Client: The target is a cupin type-2 domain-containing protein from Chloroflexota: MTEHTYLRTHDLAAEHLLIDLGEAVTELHGLVPDSQDRSAVTLVKQGGLSVVLTHLHAGGTLAEHSAPGATTVQVLDGHVRIRVGDDTIEVPAGRLVAFDARVRHSVEALEDSVLLLTLAQAPA

The starting nanobody, numbered sequentially, is: QVQLQESGGGLVQPGGSLRLSCAASGRTSNINWMSWFRQAPGKEREFVATAMWLLRQTFYADSVQGRFTVSRDNAKNTVYLQMNSLKPEDTAVYYCAITRQRGIFEDTIYWGQGTQVTVSS

A model of the two together, with the target as the first chain:
Amino acid sequence: MTEHTYLRTHDLAAEHLLIDLGEAVTELHGLVPDSQDRSAVTLVKQGGLSVVLTHLHAGGTLAEHSAPGATTVQVLDGHVRIRVGDDTIEVPAGRLVAFDARVRHSVEALEDSVLLLTLAQAPA
Amino acid sequence: QVQLQESGGGLVQPGGSLRLSCAASGRTSNINWMSWFRQAPGKEREFVATAMWLLRQTFYADSVQGRFTVSRDNAKNTVYLQMNSLKPEDTAVYYCAITRQRGIFEDTIYWGQGTQVTVSS
């Protein structure tokens, strides 16, 4: 048995991808287990672009973190609270928050929520 | 942390079929994508097909679209590649790969050891 990490030469996908976000959200709602280990799905990972769809149960969190590039948190369904430094921002469905690289933030779901998370960084 | 075992390769005549299996064991709780790649001698490893673990969406390389079908059995942590209408140019070592979501933007890719598929008269 072999374990090997090979990130750059194994970017997912053909030269373009079509992802139906409505279908993806519906499938994620139907398949998300009570287990916290299956709360996110990477939809795109190409060069320096990552797009992740994640579901949080009410009260669920994404712990304080930062990323090596600019990010967005877009709420597709539900309502979250985002903490950035001393600020707190409530973000309902239909809104998006963008962060510069290395800006630490955390997310708390105020109700069951589905988020689209994007990271843009220079390819390594 | 994750071990992958491919099986199902072999020698087959043009027009024939094979079904590859890839079973994941070890720490399998955050599997996100399961994919098949292949590498022919003297060529770069190339993408073949992928299945999302939690979603029904699948993706295929143009060269195999309509001939190959990827599927999964989540209860067995196993992905399959049904290869139909095989051609000599499908000859390669086929590798299973999975990704595990380790953080919001952190994926780790694990590779199997490969299984040989040979399509020849």
């Amino acid at each position: 048995m072999t374990e090997h990490t090979y990130l750059r030469t194994h970017d997912l996908a053909a030269e373009h991808l079509l992802i139906d976000l409505g279908e993806a959200v519906t499938e994620l709602h139907g398949l998300v287990p009570d287990s916290q280990d299956r709360s996110a799905v990477t939809l795109v990972k190409q060069g320096g672009l990552s797009v992740v769809l994640t579901h949080l149960h009410a009260g669920g969190t994404l712990a304080e973190h930062s990323a090596p590039g600019a990010t967005t948190v877009q709420v597709l369904d539900g309502h979250v609270r985002i903490r950035v430094g001393d600020d707190t921002i409530e973000v309902p469905a239909g809104r998006l928050v963008a962060f510069d690289a290395r800006v630490r933030h955390s997310v708390e779901a105020l109700e069951d929520s589905v988020l689209l998370l994007t990271l843009a960084q220079a390819p390594a | 942390q994750v071990q992958l075992q491919e099986s199902g390769g072999g020698l087959v005549q043009p027009g024939g079929s094979l079904r590859l299996s890839c079973a994941a064991s070890g720490r399998t709780s955050n599997i996100n994508w399961m994919s098949w790649f292949r590498q022919a001698p003297g060529k770069e490893r190339e993408f073949v097909a992928t299945a999302m673990w939690l979603l029904r969406q699948t993706f295929y390389a143009d060269s195999v679209q309509g001939r190959f079908t990827v599927s999964r059995d989540n209860a067995k942590n196993t992905v399959y590649l049904q290869m139909n209408s095989l051609k000599p140019e499908d000859t390669a070592v086929y590798y299973c790969a999975i990704t595990r979501q380790r953080g919001i933007f952190e994926d780790t890719i694990y590779w199997g050891q490969g299984t040989q598929v040979t399509v020849s008269s």

Consultant: All structures and effects on binding described here come from computer prediction, not from laboratory measurement.

Client: What do the binder substitutions L54I, I104L and I109N do?

Consultant: Predicted affinity decreases. Originally, L54 in CDR2 rests against target L31, R38 and V41, while in CDR3, I104 meets target L62 and H65, and I109 meets target L7 and H10. The mutant cannot be placed reliably, so the cause is unclear.

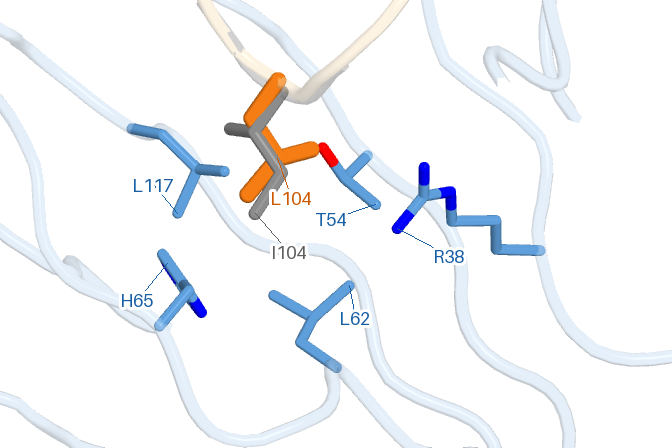
I104L near target R38, L62 and H65, with the old side chain gray, the new one orange and target residues blue. Each close-up shows one of several predicted models, with close polar atoms joined by dashes; the text follows the consensus of the predictions, so the two can differ.

Client: What about I104V with Y110H?

Consultant: This is a much poorer predicted binder than the start. Valine shortens the side chain that reaches target L62 and H65, while Y110 only grazes target H4. With no dependable pose, the size of the loss is unexplained.

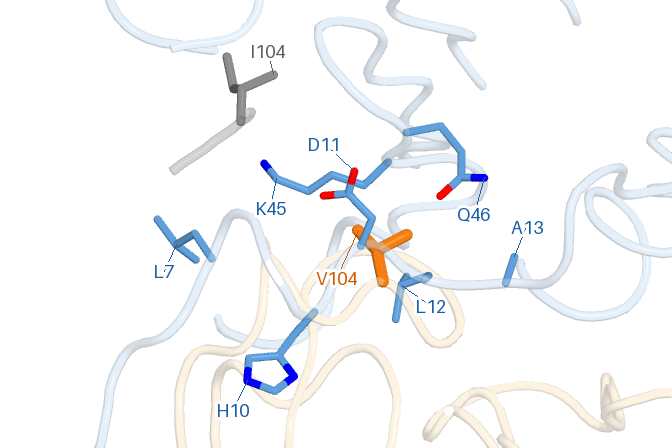
I104V, superimposed on the earlier pose, with target H10, L12 and K45.

Client: And arginine at both positions, I104R and Y110R?

Consultant: Predicted affinity decreases sharply. Two uncharged CDR3 side chains become long and positive, which may suit their surroundings poorly, but their new contacts are uncertain.

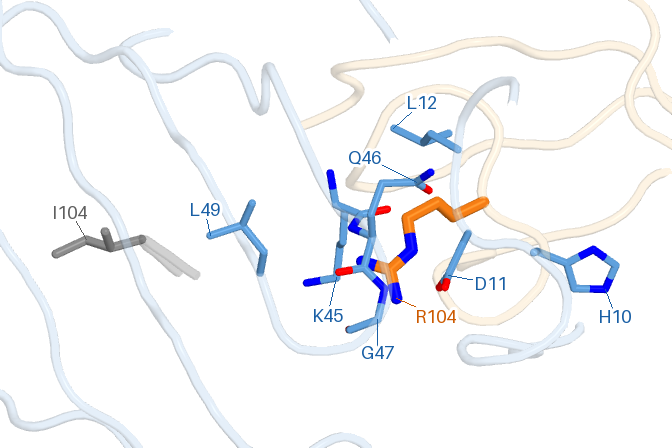
I104R, overlaid on the earlier pose, with target D11, K45 and Q46.

Client: How does F105R with Y110W fare?

Consultant: The pair is predicted to be strongly deleterious. Binder F105 lies against the target's strands at V52, T71, L117, T118 and L119. A charge on that largely nonpolar patch is plausibly costly, though no clear pose emerges and Y110W may contribute.

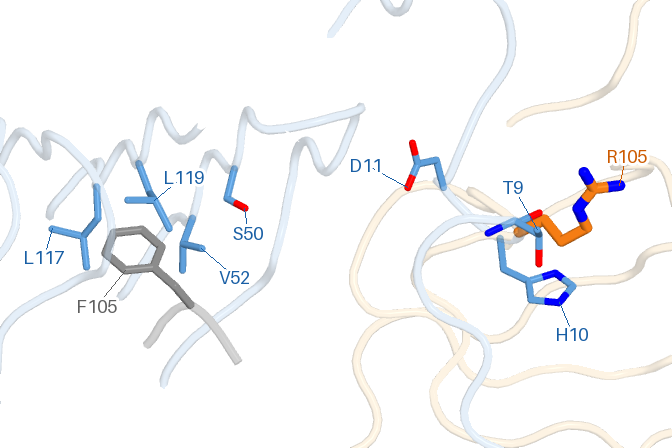
F105R, overlaid on the earlier pose, with target V52, L117 and L119.

Client: What happens with N32D, D107P and Y110K?

Consultant: The mutant is a poorer predicted binder. N32 in CDR1 and D107 in CDR3 both hydrogen-bond to target T42, and D107 forms a salt bridge with target K45. Proline cannot supply those side-chain bonds, a possible explanation, though the new arrangement is unresolved.

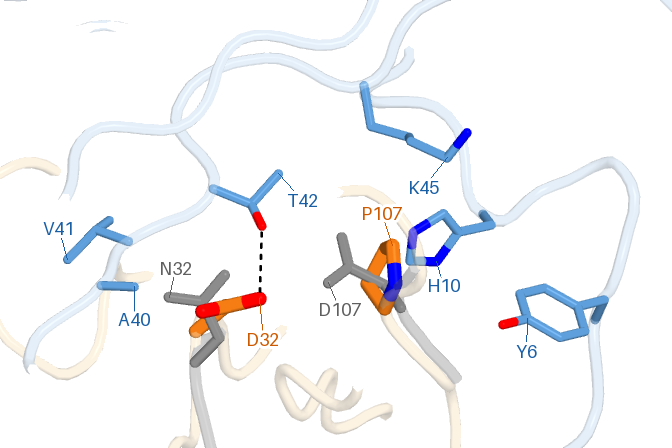
D107P and N32D with target V41, T42 and K45.

Client: What about L55T and Q57D in CDR2?

Consultant: Predicted affinity decreases. L55 touches target A24 and V41, and Q57 hydrogen-bonds to the backbone of target D20. Threonine offers less nonpolar surface and aspartate might repel D20, but there is no trustworthy pose to confirm either idea.

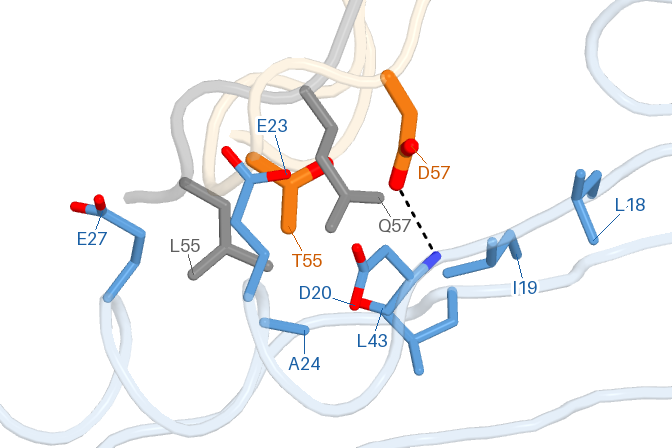
L55T and Q57D with target D20, A24 and E27.

Client: And N32F together with F105L?

Consultant: They are predicted to be highly deleterious. Phenylalanine lacks the amide that N32 presents to target T42, and leucine probably covers less of the patch around target V52. The binding mode is uncertain, so neither can be singled out.

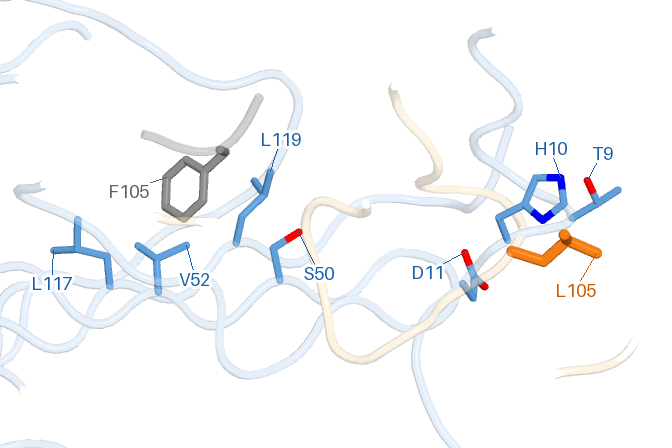
F105L, superimposed on the earlier pose, with target S50, V52 and L119.

Client: What comes of L55F with D107H?

Consultant: A far poorer predicted binder, so the start remains the running best. A ring may crowd target A24 and V41, and histidine removes the negative charge facing target K45. Both are inferences, as the mutant has no reliable placement.

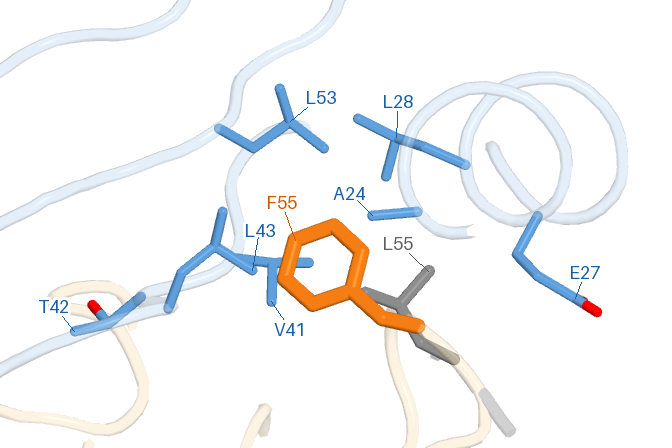
L55F, overlaid on the earlier pose, with target A24, E27 and V41.

Client: How about N32Q and Q101M?

Consultant: Predicted affinity increases, making this the running best. Q32 keeps contact with target V41 and the bond to the T42 backbone, but not the bond to its side chain. In CDR3, M101 trades glutamine's hydrogen bond to target T42 for contact spanning A40, T42 and V52. A flexible nonpolar chain may suit that strand surface, even though binder I104 leaves target L62 and H65, and F105 leaves target T71.

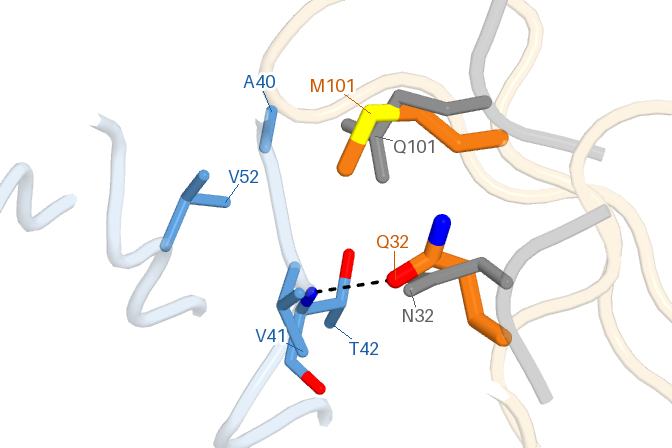
Q101M and N32Q with target A40, V41, T42 and V52.

Client: On that background, what do W33F, L55N and Q57K do?

Consultant: Predicted affinity decreases steeply. W33 in CDR1 contacts target L12, A13, T42 and K45 and bonds to the T42 backbone. Phenylalanine lacks its ring NH, asparagine puts a polar group by target A24 and V41, and lysine may disturb the bond to target D20. Without a credible pose, any could be responsible.

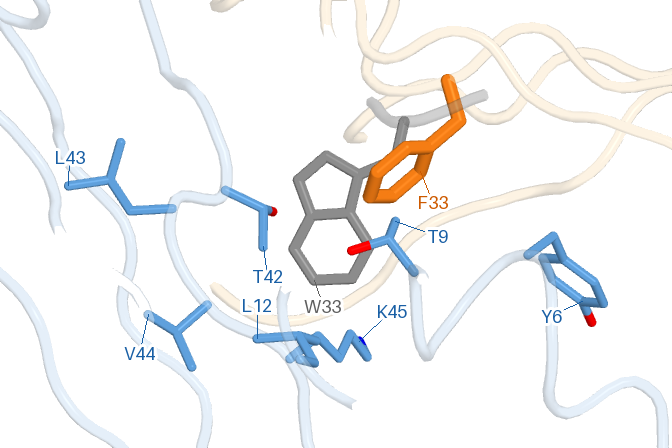
W33F with target L12, T42 and K45.

Client: And A97S, M101K and F105L?

Consultant: The set is predicted to be deleterious. Binder position 97 makes no lasting contact either way. K101 hydrogen-bonds to target T42 but loses V52, while L105 keeps target V52 and L119 but loses S50, L117 and T118. Thinner nonpolar coverage of the strands is a likely cause.

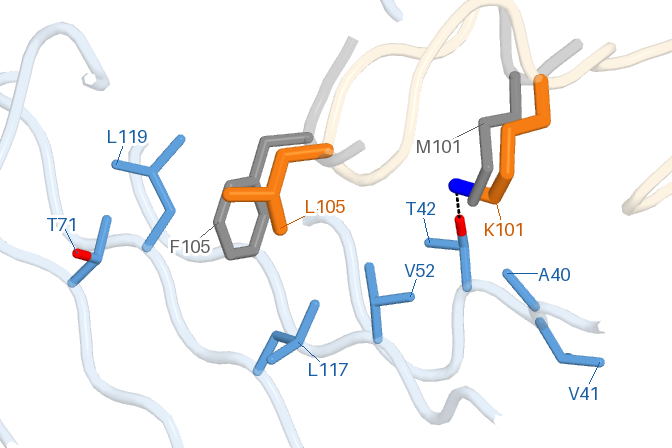
F105L and M101K with target T42, V52, L117 and L119.

Client: What is the effect of R56S with T99L?

Consultant: This is a better predicted binder and becomes the running best. S56 in CDR2 keeps its backbone bond to E27 on a target helix, and replaces arginine's packing there with a hydrogen bond. In CDR3, T99 touches target L12, whereas L99 lies against T42 and K45. Binder D107 regains a salt bridge with target K45 but loses its bond to T42, and M101 loses target A40. Either substitution could drive the gain.

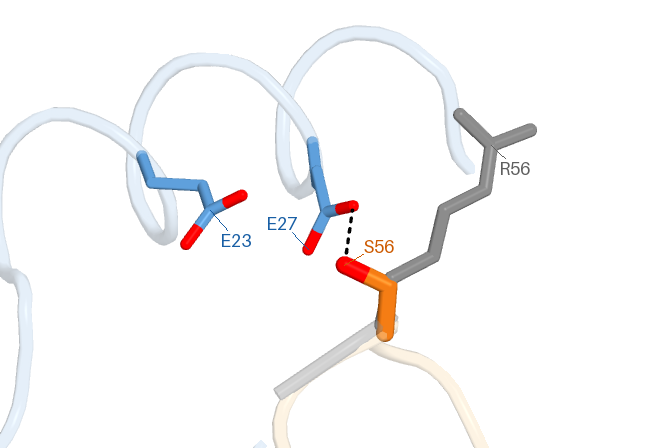
R56S with target E23 and E27.

Client: What about adding M52H, R100V and I109Y?

Consultant: They are predicted to be beneficial and are carried forward. In CDR2, H52 exchanges methionine's contact with target L43 for V41 and a bond to the T42 backbone. Where I109 touches target H10, Y109 leans on L12 and bonds to its backbone. Position 100 has no stable contact before or after. Binder M101 gains target A40, V41 and T42, while D107 loses its salt bridge. The new backbone bonds may outweigh that loss.

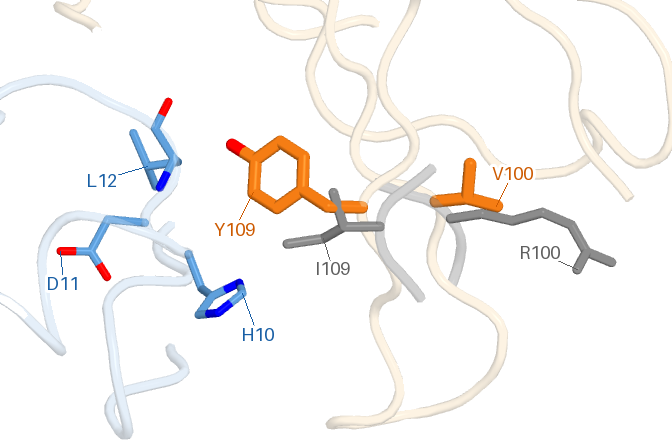
I109Y and R100V with target H10, D11 and L12.

Client: How do S35P and F59L fare?

Consultant: Predicted affinity decreases, so the running best stands. P35 in CDR1 makes fuller contact with target L12, but L59 in CDR2 retains only L17 of the target's L17, L18 and I19. Binder F37 gains target H10, while F47 and Y109 lose their packing against target A14 and L12, respectively. Binder D62 also nears target E15, so charge repulsion may contribute.

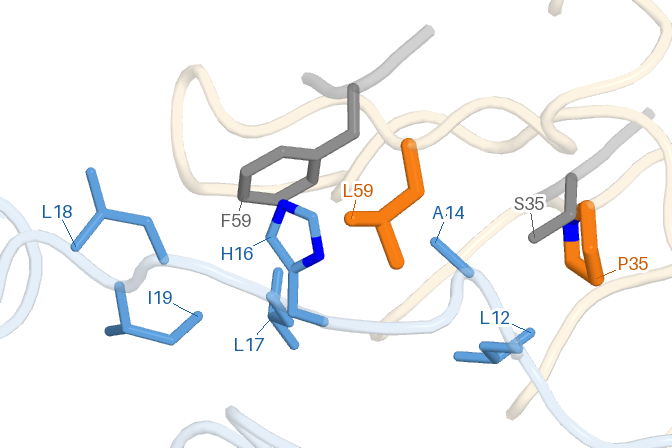
F59L and S35P with target L12, L17, L18 and I19.

Client: And Q57L with F59A?

Consultant: The mutant is a better predicted binder and takes over as the running best. L57 gives up the bond to the target's D20 backbone and settles against I19. A59 only brushes target A14 and L17, while binder W33 gains L17 and Y109 loses its packing against target L12. Losing the F59 ring is therefore tolerable here, perhaps because L57 and W33 cover that nonpolar loop instead.

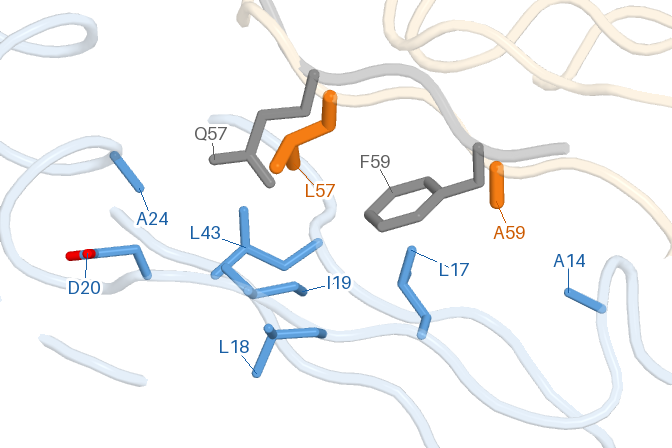
Q57L and F59A with target A14, L17, I19 and D20.

Client: Which design is best overall?

Consultant: The one carrying N32Q, M52H, R56S, Q57L, F59A, T99L, R100V, Q101M and I109Y. It is a far better predicted binder than the start, with a confidently modelled interface: QVQLQESGGGLVQPGGSLRLSCAASGRTSNIQWMSWFRQAPGKEREFVATAHWLLSLTAYADSVQGRFTVSRDNAKNTVYLQMNSLKPEDTAVYYCAILVMRGIFEDTYYWGQGTQVTVSS

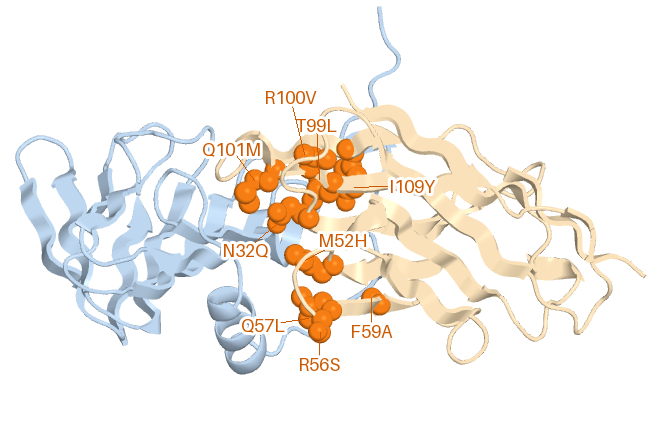
The final complex, with the target pale blue, the binder pale orange and side chains that differ from the start as orange spheres.

Client: What does this target want from a binder?

Consultant: The predictions favor nonpolar coverage of its strands: aromatic F105 over target V52, L117 and L119, flexible M101 across target A40 to T42, and L99 beside target K45. They also favor hydrogen-bonding partners for target T42, with binder Q32, W33 and H52 engaging its backbone and D107 its side chain. In CDR2, leucines at 54, 55 and 57 suit target L31, V41 and I19, and small, polar S56 suits target E27.

Substitutions come in groups, so individual preferences remain inferences. Still, the predictions argue against positive charge at binder 101, 104 or 105, shrinking W33 or F105, polar residues at 55, charged ones at 57, and replacing I104, D107 or Y110.